# An antibody Fv against an EthD domain-containing protein

The starting design was an antibody Fv that met its target, an EthD domain-containing protein from Actinomycetes, mostly through the heavy chain. All structures and effects on binding described here were computed estimates, and none was tested by experiment.

Target sequence: MTARGLLIVLSDPAQGADEDEFNRWYSAVHAPEMVERGAAVSFRRLHASGVPLAPGIPELPSYAAVYEIEADTVEDVEAIQQRLDETKHLKRGMSSTLDLSSVRAAFYLPVG

Starting design: VH: EVQLVQSGAEVKKPGSSVKVSCKASGYTAEVSFFSWVRQAPGQGLEWMGEILVDEQFPYYAQKFQGRVTITADESTSTAYMELSSLRSEDTAVYYCARRIIRPNSDETYWGQGTLVTVSS VL: NFMLTQPHSVSESPGKTVTISCTRSSGSIGGNYVQWYQQRPGSAPTTVIYRDSDRPSGVPDRFSGSIDSSSNSASLTISGLKTEDEADYYCQSTDSSGLDWVFGGGTKLTVL

Folding the sequences together gives this model.
């Protein structure tokens, strides 16, 4: 199965946290863990440009992790959730540099 | 299968620099790192740093910060480690290692090693 | 900022079982994965255990890894020892950030 869905996770570093440490942890530990646990096949990390699309649009968290997932259907997403549950023993602890309350995430499937 | 082939042995003068290459071949996963580890004669393994290939994001051990530069060229599947301001205690075999992350796998494959001798 | 301590050497007879310990000086051994590498004389290291207890393809099942939280240590166990197992063995883990590798000092295994 080719990767046709996405998991998009937006987040901020914790207030006062070392932003370089946040990004190093996220890219070298946290995102690769999602691949190791079978939830994603690859990832990309991006930061917000700071340039708004239009006045008045609420800001989103400053960082995006975009995961390519092998999912076409809701049932495929549910299987990914099950793999995450089954691999909890592989999960490392969360860095204190992440503001957990900032996290916005959703699974996206192909239109069509 | 993953194969890593490193550049040949080098003899260097103190104060100079060395750049070691590590070429990967074979099938590779989409998430991988190149790590560099050295081993002085009769000694154990010492981590120098690594680079996450897709992000071009290097990490360095504190001991080597400021002296080591790790890069990767995706078009040739080759990683490089450059160590500057060489001293006699930098004489070692330098290994590259490729950490490949796949679903339910986090395996490391090693190159053959490159002997760097620093002598006056 | 921490050390992994291994015995300098161990020896045992062919057909017997040996266990090599790897004790973490600070932080929990279970907080970061432990890998084990085998290095025969004159050769590059090879991975025999990753993620505490998993074997790479081609590594025989007589090699096993384990974690003991009470002693804050990891162990490599080799059963049915063969003369080809004579090598140096290194444990490796990461610091609390998950970024920096730390190796144990190595253990020379002699098969008598």
């Amino acid at each position: 199965m080719t990767a046709r869905g996405l998991l998009i996770v937006l987040s901020d570093p914790a207030q006062g946290a070392d932003e370089d440490e946040f990004n190093r942890w996220y890219s070298a530990v946290h995102a690769p863990e999602m691949v190791e646990r079978g939830a994603a096949v690859s990832f990309r990390r991006l930061h917000a440009s700071g340039v708004p699309l239009a006045p008045g649009i609420p800001e989103l968290p400053s960082y995006a992790a975009v995961y390519e997932i092998e999912a076409d259907t809701v049932e495929d997403v549910e299987a990914i959730q099950q793999r995450l549950d089954e691999t909890k023993h592989l999960k490392r602890g969360m860095s204190s540099t992440l503001d957990l309350s900032s996290v916005r995430a959703a699974f996206y499937l192909p239109v069509g | 299968e993953v194969q890593l082939v490193q550049s040949g042995a080098e003899v260097k003068k103190p104060g100079s620099s060395v750049k070691v290459s590590c070429k990967a071949s074979g099938y590779t996963a989409e998430v991988s790192f190149f790590s560099w580890v050295r081993q002085a004669p009769g000694q154990g393994l010492e981590w120098m740093g690594e680079i996450l290939v897709d992000e071009q994001f290097p990490y360095y051990a504190q001991k080597f910060q400021g002296r080591v530069t790790i890069t990767a060229d995706e078009s040739t599947s080759t990683a490089y480690m450059e160590l500057s301001s060489l001293r006699s205690e930098d004489t070692a075999v330098y290994y590259c290692a490729r950490r490949i992350i796949r679903p339910n796998s986090d395996e490391t494959y090693w190159g053959q090693g490159t002997l760097v001798t620093v002598s006056s | 900022n921490f050390m992994l301590t291994q015995p300098h050497s161990v020896s045992e007879s062919p057909g017997k079982t040996v266990t090599i310990s790897c004790t973490r000086s600070s932080g929990s051994i279970g907080g970061n994965y432990v890998q084990w590498y085998q290095q025969r004389p004159g050769s590059a290291p090879t991975t025999v255990i990753y993620r505490d207890s998993d074997r790479p393809s081609g590594v025989p099942d007589r090699f096993s890894g384990s974690i003991d939280s009470s002693s804050n240590s990891a162990s490599l166990t080799i059963s049915g020892l063969k003369t080809e197992d004579e090598a140096d063995y290194y444990c490796q883990s990461t610091d609390s950030s998950g970024l920096d590798w730390v190796f144990g000092g190595g253990t020379k295994l002699t098969v008598l």

Binder residues carry H: or L: for the heavy or light chain, and target residues have no prefix. Numbering runs sequentially along each chain rather than following an antibody scheme.

The Fv lay across a helical stretch of the target, from R24 to E36, and a neighbouring strand. Along the helical part, H:F57, H:Y59 and L:L99 gathered around R24, H:F33 covered A28 and P32, and H:I101 rested on P32, V35 and E36. E36 also formed a salt bridge with L:R51 and a backbone hydrogen bond with H:N104. H:V31 and H:L52 bridged from the helical surface to F43 on the strand, where H:E30 met S42 and H:E55 met R45. Each mutant was built on, and compared with, the best design so far, called the working design.

## CDR-H2 at the strand

Following E to R at position H:55, the complex was predicted to be less stable. The glutamate had lain against R45 and hydrogen-bonded to its backbone, whereas the arginine mutant could not be placed reliably on the target. Trading an acid for a base beside a target arginine plausibly turned attraction into repulsion.

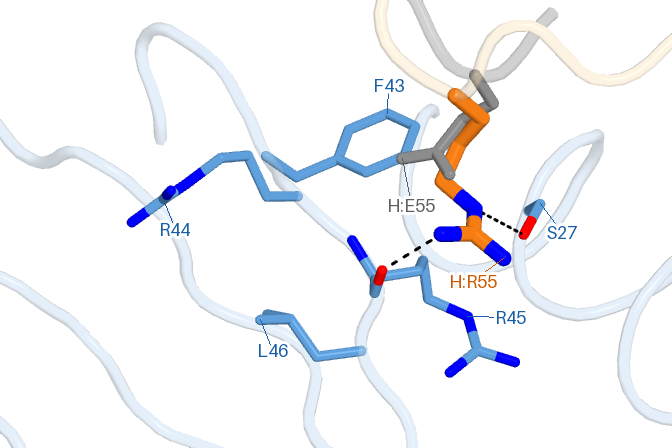
E to R at position H:55, with the old side chain gray, the new one orange and target residues, including F43, R44 and R45, blue. Only one of the repeated predictions is pictured each time, with dashes for its possible hydrogen bonds; the text follows the consensus of the predictions, so the two can differ.

Predicted affinity was also compromised by E to F at position H:55. Again no trustworthy pose emerged. Phenylalanine is neutral, so repulsion could not explain both results; more likely, both mutants missed the carboxylate, which can accept a hydrogen bond and complement a basic patch. The glutamate stayed.

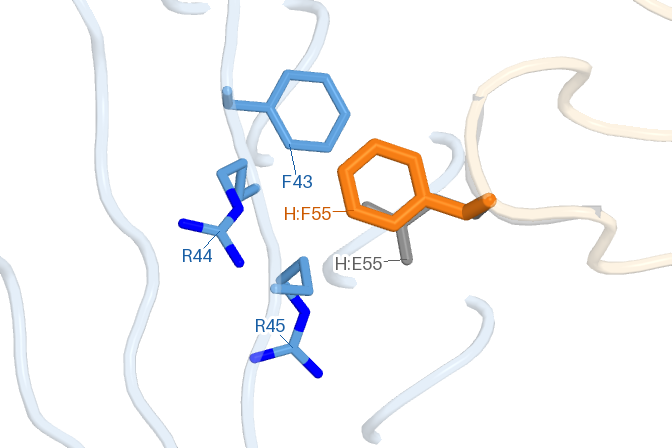
E to F at position H:55, beside target F43, R44 and R45.

## CDR-H3 and CDR-H1 between helix and strand

For the mutant with P to F at position H:103, the computed strength of binding grew. The proline in CDR-H3 had only grazed V35, E36 and G38, while the phenylalanine settled against R37, G38 and R83. A flat ring probably suited the exposed backbone of glycine and the long side chains of the arginines. H:D106 also stopped packing against the like-charged E36, which may have helped. This became the working design.

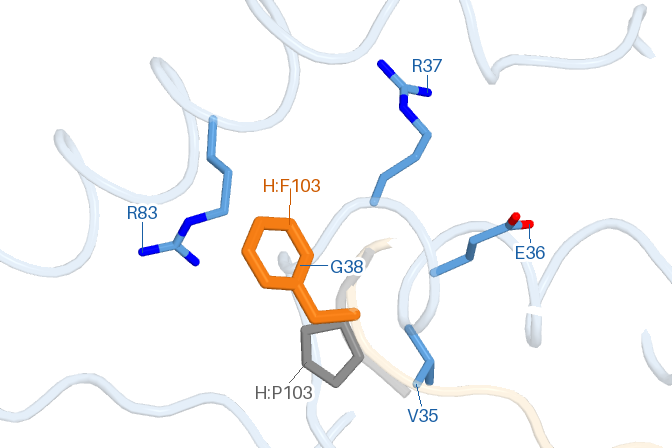
P to F at position H:103, with target V35 to G38 and R83.

After E to K at position H:30, the modelled complex was more stable. In the working design this CDR-H1 glutamate had touched V41 and S42; the lysine kept only S42, and H:F57 gained a contact with S27. These contacts did not clearly explain the gain, although a positive charge may have suited nearby target acids such as E68. The edit was carried forward.

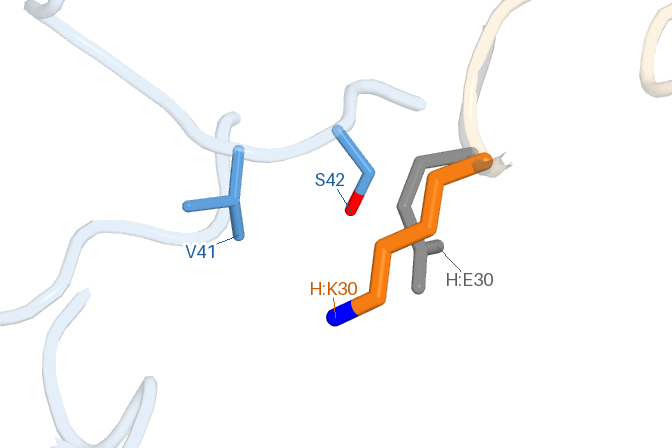
E to K at position H:30, next to target V41 and S42.

Expected affinity fell with I to L at position H:101. The isoleucine had spanned P32, V35 and E36, but the leucine lost V35. The two residues are the same size, so shape was the likely cause: isoleucine branches right next to the backbone, leucine one carbon further out. Isoleucine was retained.

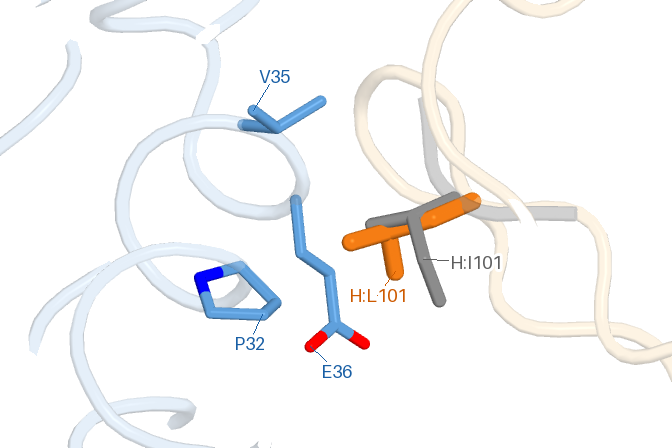
I to L at position H:101, facing target P32, V35 and E36.

With F to R at position H:33, the predicted strength of binding shrank. The ring had covered A28 and P32, whereas the arginine hydrogen-bonded to the backbone of A28 and formed a salt bridge with E36. The pose shifted too: H:K30 left S42 for V35, H:V31 gave up F43 and gained P32 and E36, and H:L52 lost S27. The new polar bonds apparently could not repay the lost nonpolar packing and the loosened hold on the strand, and the edit was dropped.

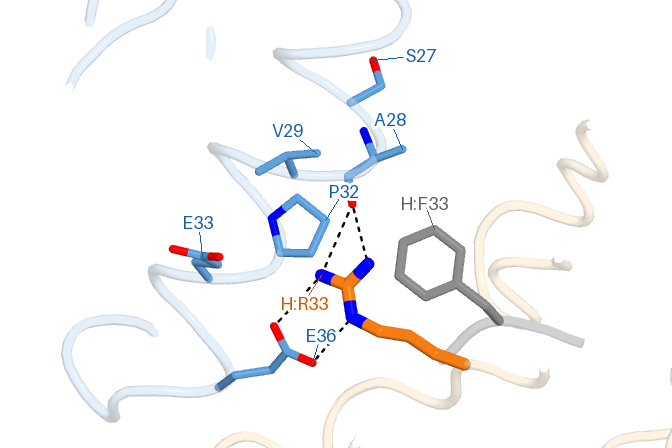
F to R at position H:33, among target residues including A28, P32 and E36.

## CDR-L3 and CDR-H3 around the helical stretch

Following S to F at position L:97, the computed complex was about equally stable. The serine in CDR-L3 had brushed W25 and V29; the phenylalanine lay against E21 instead, and L:D100 gained a salt bridge with R24. A charged glutamate probably offered the ring little nonpolar surface to bury. Despite the new contacts, the working design kept serine.

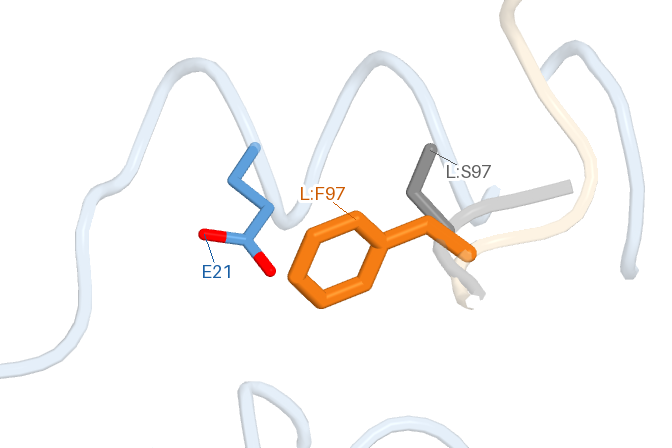
S to F at position L:97, near target E21.

Predicted affinity was essentially unaltered by F to Y at position H:103. Tyrosine met R37, G38 and R83 just as phenylalanine had, suggesting that the ring mattered and the hydroxyl added little. Elsewhere R92 gained a hydrogen bond with the backbone of L:G30 and a salt bridge with L:D52, with no evident benefit. Phenylalanine remained.

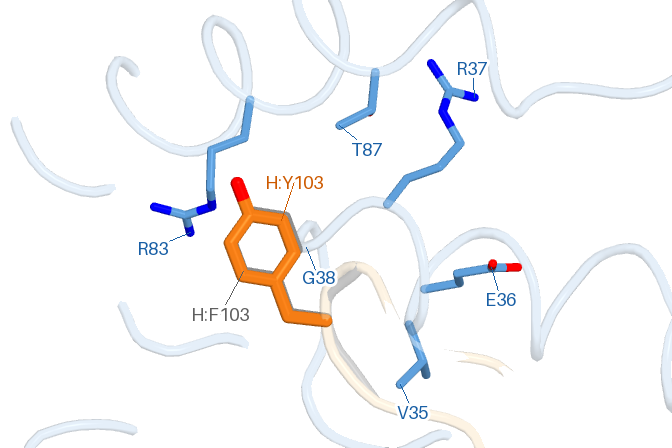
F to Y at position H:103, with target residues including R37, G38 and R83.

## The heavy chain around V35

For the mutant with I to F at position H:101, modelled binding weakened. Where isoleucine had reached P32, V35 and E36, the ring kept only P32, and H:D106 again pressed against E36. As with leucine, V35 was lost, which pointed to a need for a particular shape rather than more hydrophobic bulk. The edit was set aside.

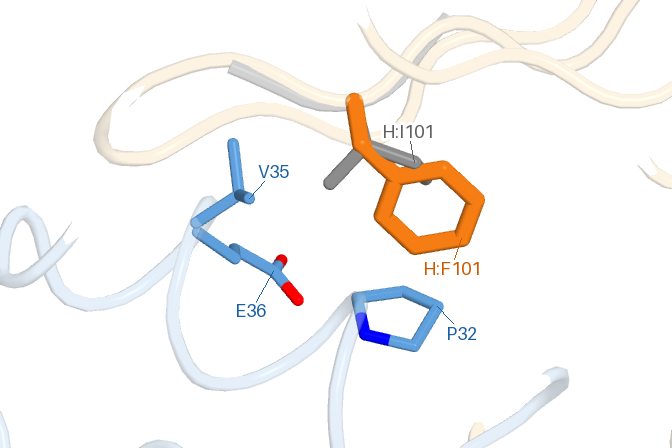
I to F at position H:101, opposite target P32, V35 and E36.

After V to L at position H:31, the complex was predicted to be far less stable. The valine had nestled among V35, S42 and F43, where helix and strand meet, and the leucine mutant had no dependable placement. The space was probably too tight for even one more carbon, and valine stayed.

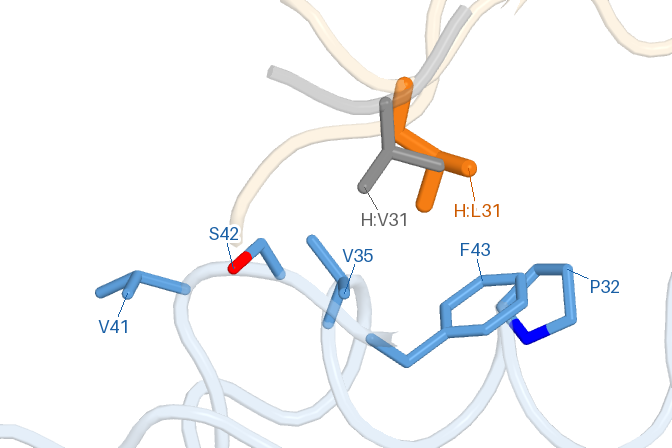
V to L at position H:31, amid target residues including V35, S42 and F43.

Computed affinity was severely compromised by I to W at position H:101. The isoleucine's seat on P32, V35 and E36 gave way to a pose too uncertain to read contacts from. Tryptophan, the largest replacement, presumably departed furthest from the compact shape this site accepted. It was not kept.

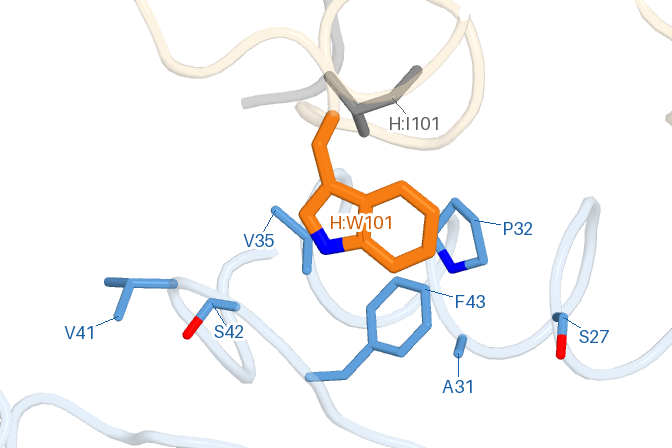
I to W at position H:101, with the mutant laid onto the working design's pose near target P32, V35 and F43.

With R to W at position H:102, the expected strength of binding declined. Both side chains only skimmed V35 and E36, and H:K30 even gained a salt bridge with E68, so the contacts did not explain the loss. The arginine, which was retained, may have contributed through its charge or by supporting the shape of CDR-H3.

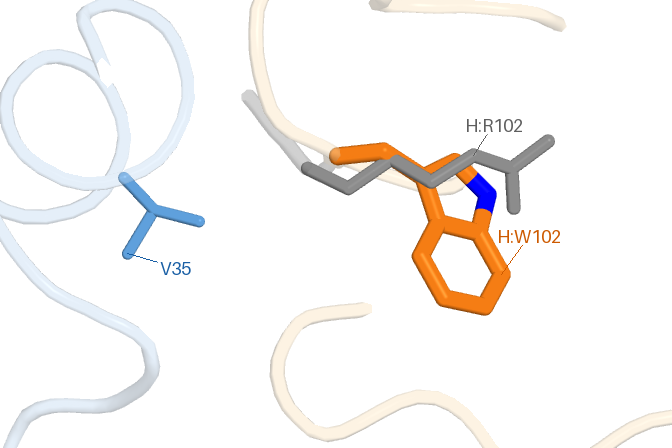
R to W at position H:102, near target V35.

## CDR-H2 across strand and helix

Following D to H at position H:54, the modelled complex was far more stable. The aspartate had made no lasting contact with the target, while the histidine lay against F43 and hydrogen-bonded to its backbone. Histidine combines a flat ring with polar nitrogens, which likely let it both pack and satisfy an exposed backbone group on the strand. The edit entered the working design.

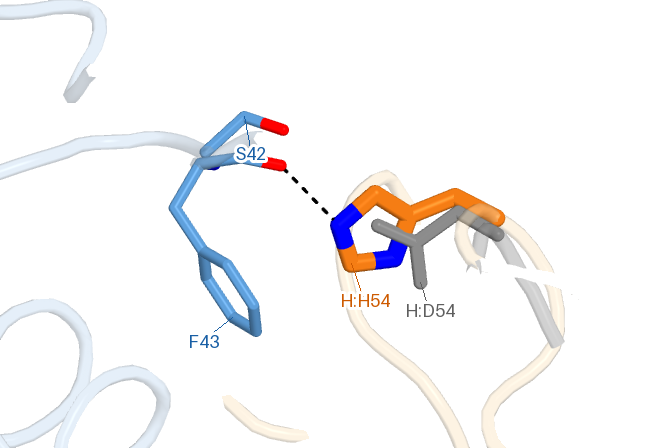
D to H at position H:54, beside target S42 and F43.

Predicted affinity improved with F to L at position H:57. The phenylalanine had rested on N23, R24 and S27, yet the leucine only just reached S27. Meanwhile H:Y59 and L:L99 gained contacts with A28 that the working design had lacked. The smaller side chain may have let these neighbours settle closer to the helix, and it was carried forward.

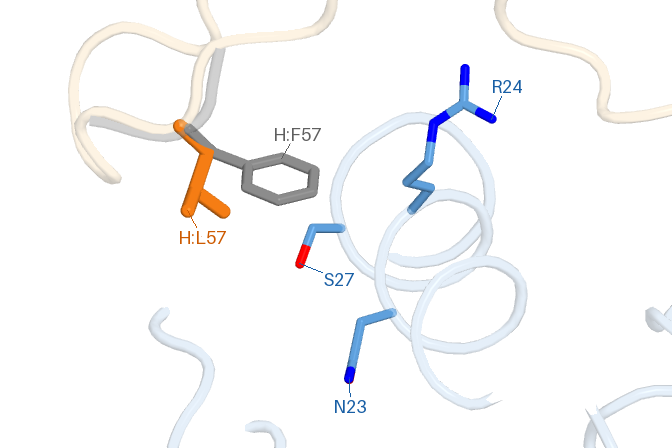
F to L at position H:57, with target N23, R24 and S27.

## CDR-L1 at the target loop

For the mutant with Y to F at position L:33, the computed strength of binding held about level. In the working design the tyrosine had only a glancing contact with L90, whereas phenylalanine leaned on L90 and R92. Neither the hydroxyl nor the added packing seemed to count for much at this loop, and tyrosine stayed.

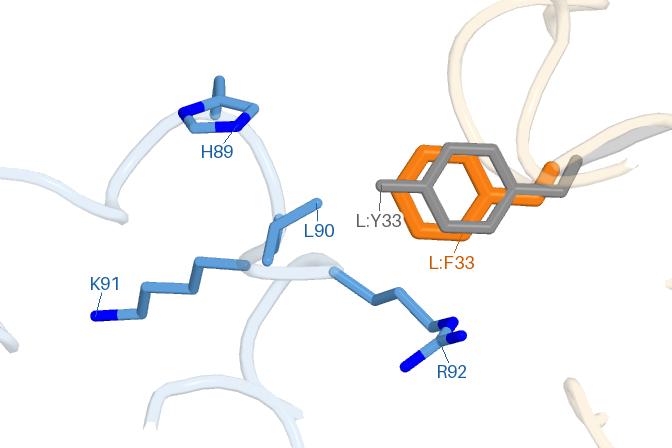
Y to F at position L:33, alongside target H89 to R92.

## The whole interface

The best design combined P to F at position H:103, E to K at position H:30, D to H at position H:54 and F to L at position H:57. It was predicted to bind far better than the starting design, and its interface was modelled with confidence.

Best design: VH: EVQLVQSGAEVKKPGSSVKVSCKASGYTAKVSFFSWVRQAPGQGLEWMGEILVHEQLPYYAQKFQGRVTITADESTSTAYMELSSLRSEDTAVYYCARRIIRFNSDETYWGQGTLVTVSS VL: NFMLTQPHSVSESPGKTVTISCTRSSGSIGGNYVQWYQQRPGSAPTTVIYRDSDRPSGVPDRFSGSIDSSSNSASLTISGLKTEDEADYYCQSTDSSGLDWVFGGGTKLTVL

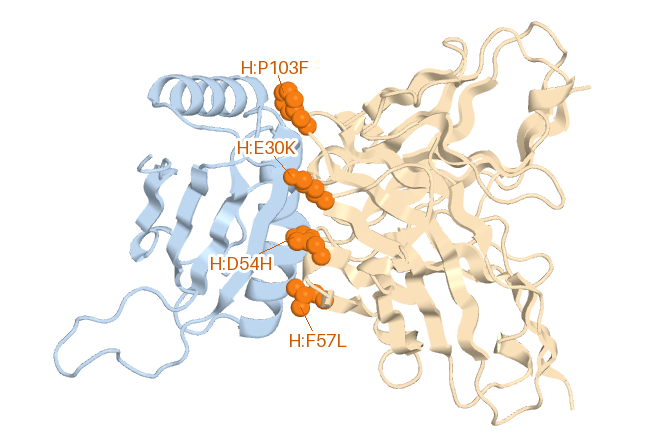
The whole complex, with the target pale blue, the binder pale orange and the side chains that differ from the start as orange spheres.

The predictions favored a binder that held the helical stretch and the strand together. At the centre they preferred compact side chains branched next to the backbone, valine at H:31 and isoleucine at H:101, with phenylalanine at H:33 over A28 and P32. Along the strand they favored side chains that hydrogen-bonded to the target's backbone: histidine at H:54 for F43, and glutamate at H:55 for R45. Around this core they preferred an aromatic ring at H:103, either phenylalanine or tyrosine, along with lysine over glutamate at H:30, leucine over phenylalanine at H:57 and arginine over tryptophan at H:102.

They argued against enlarging or reshaping the side chains on V35, removing the acid at H:55, or exchanging the ring at H:33 for a charge. Phenylalanine at L:33 or L:97 added contacts without a predicted gain, so a close fit at the heavy chain's central positions appeared to matter more than extra contact at the edges.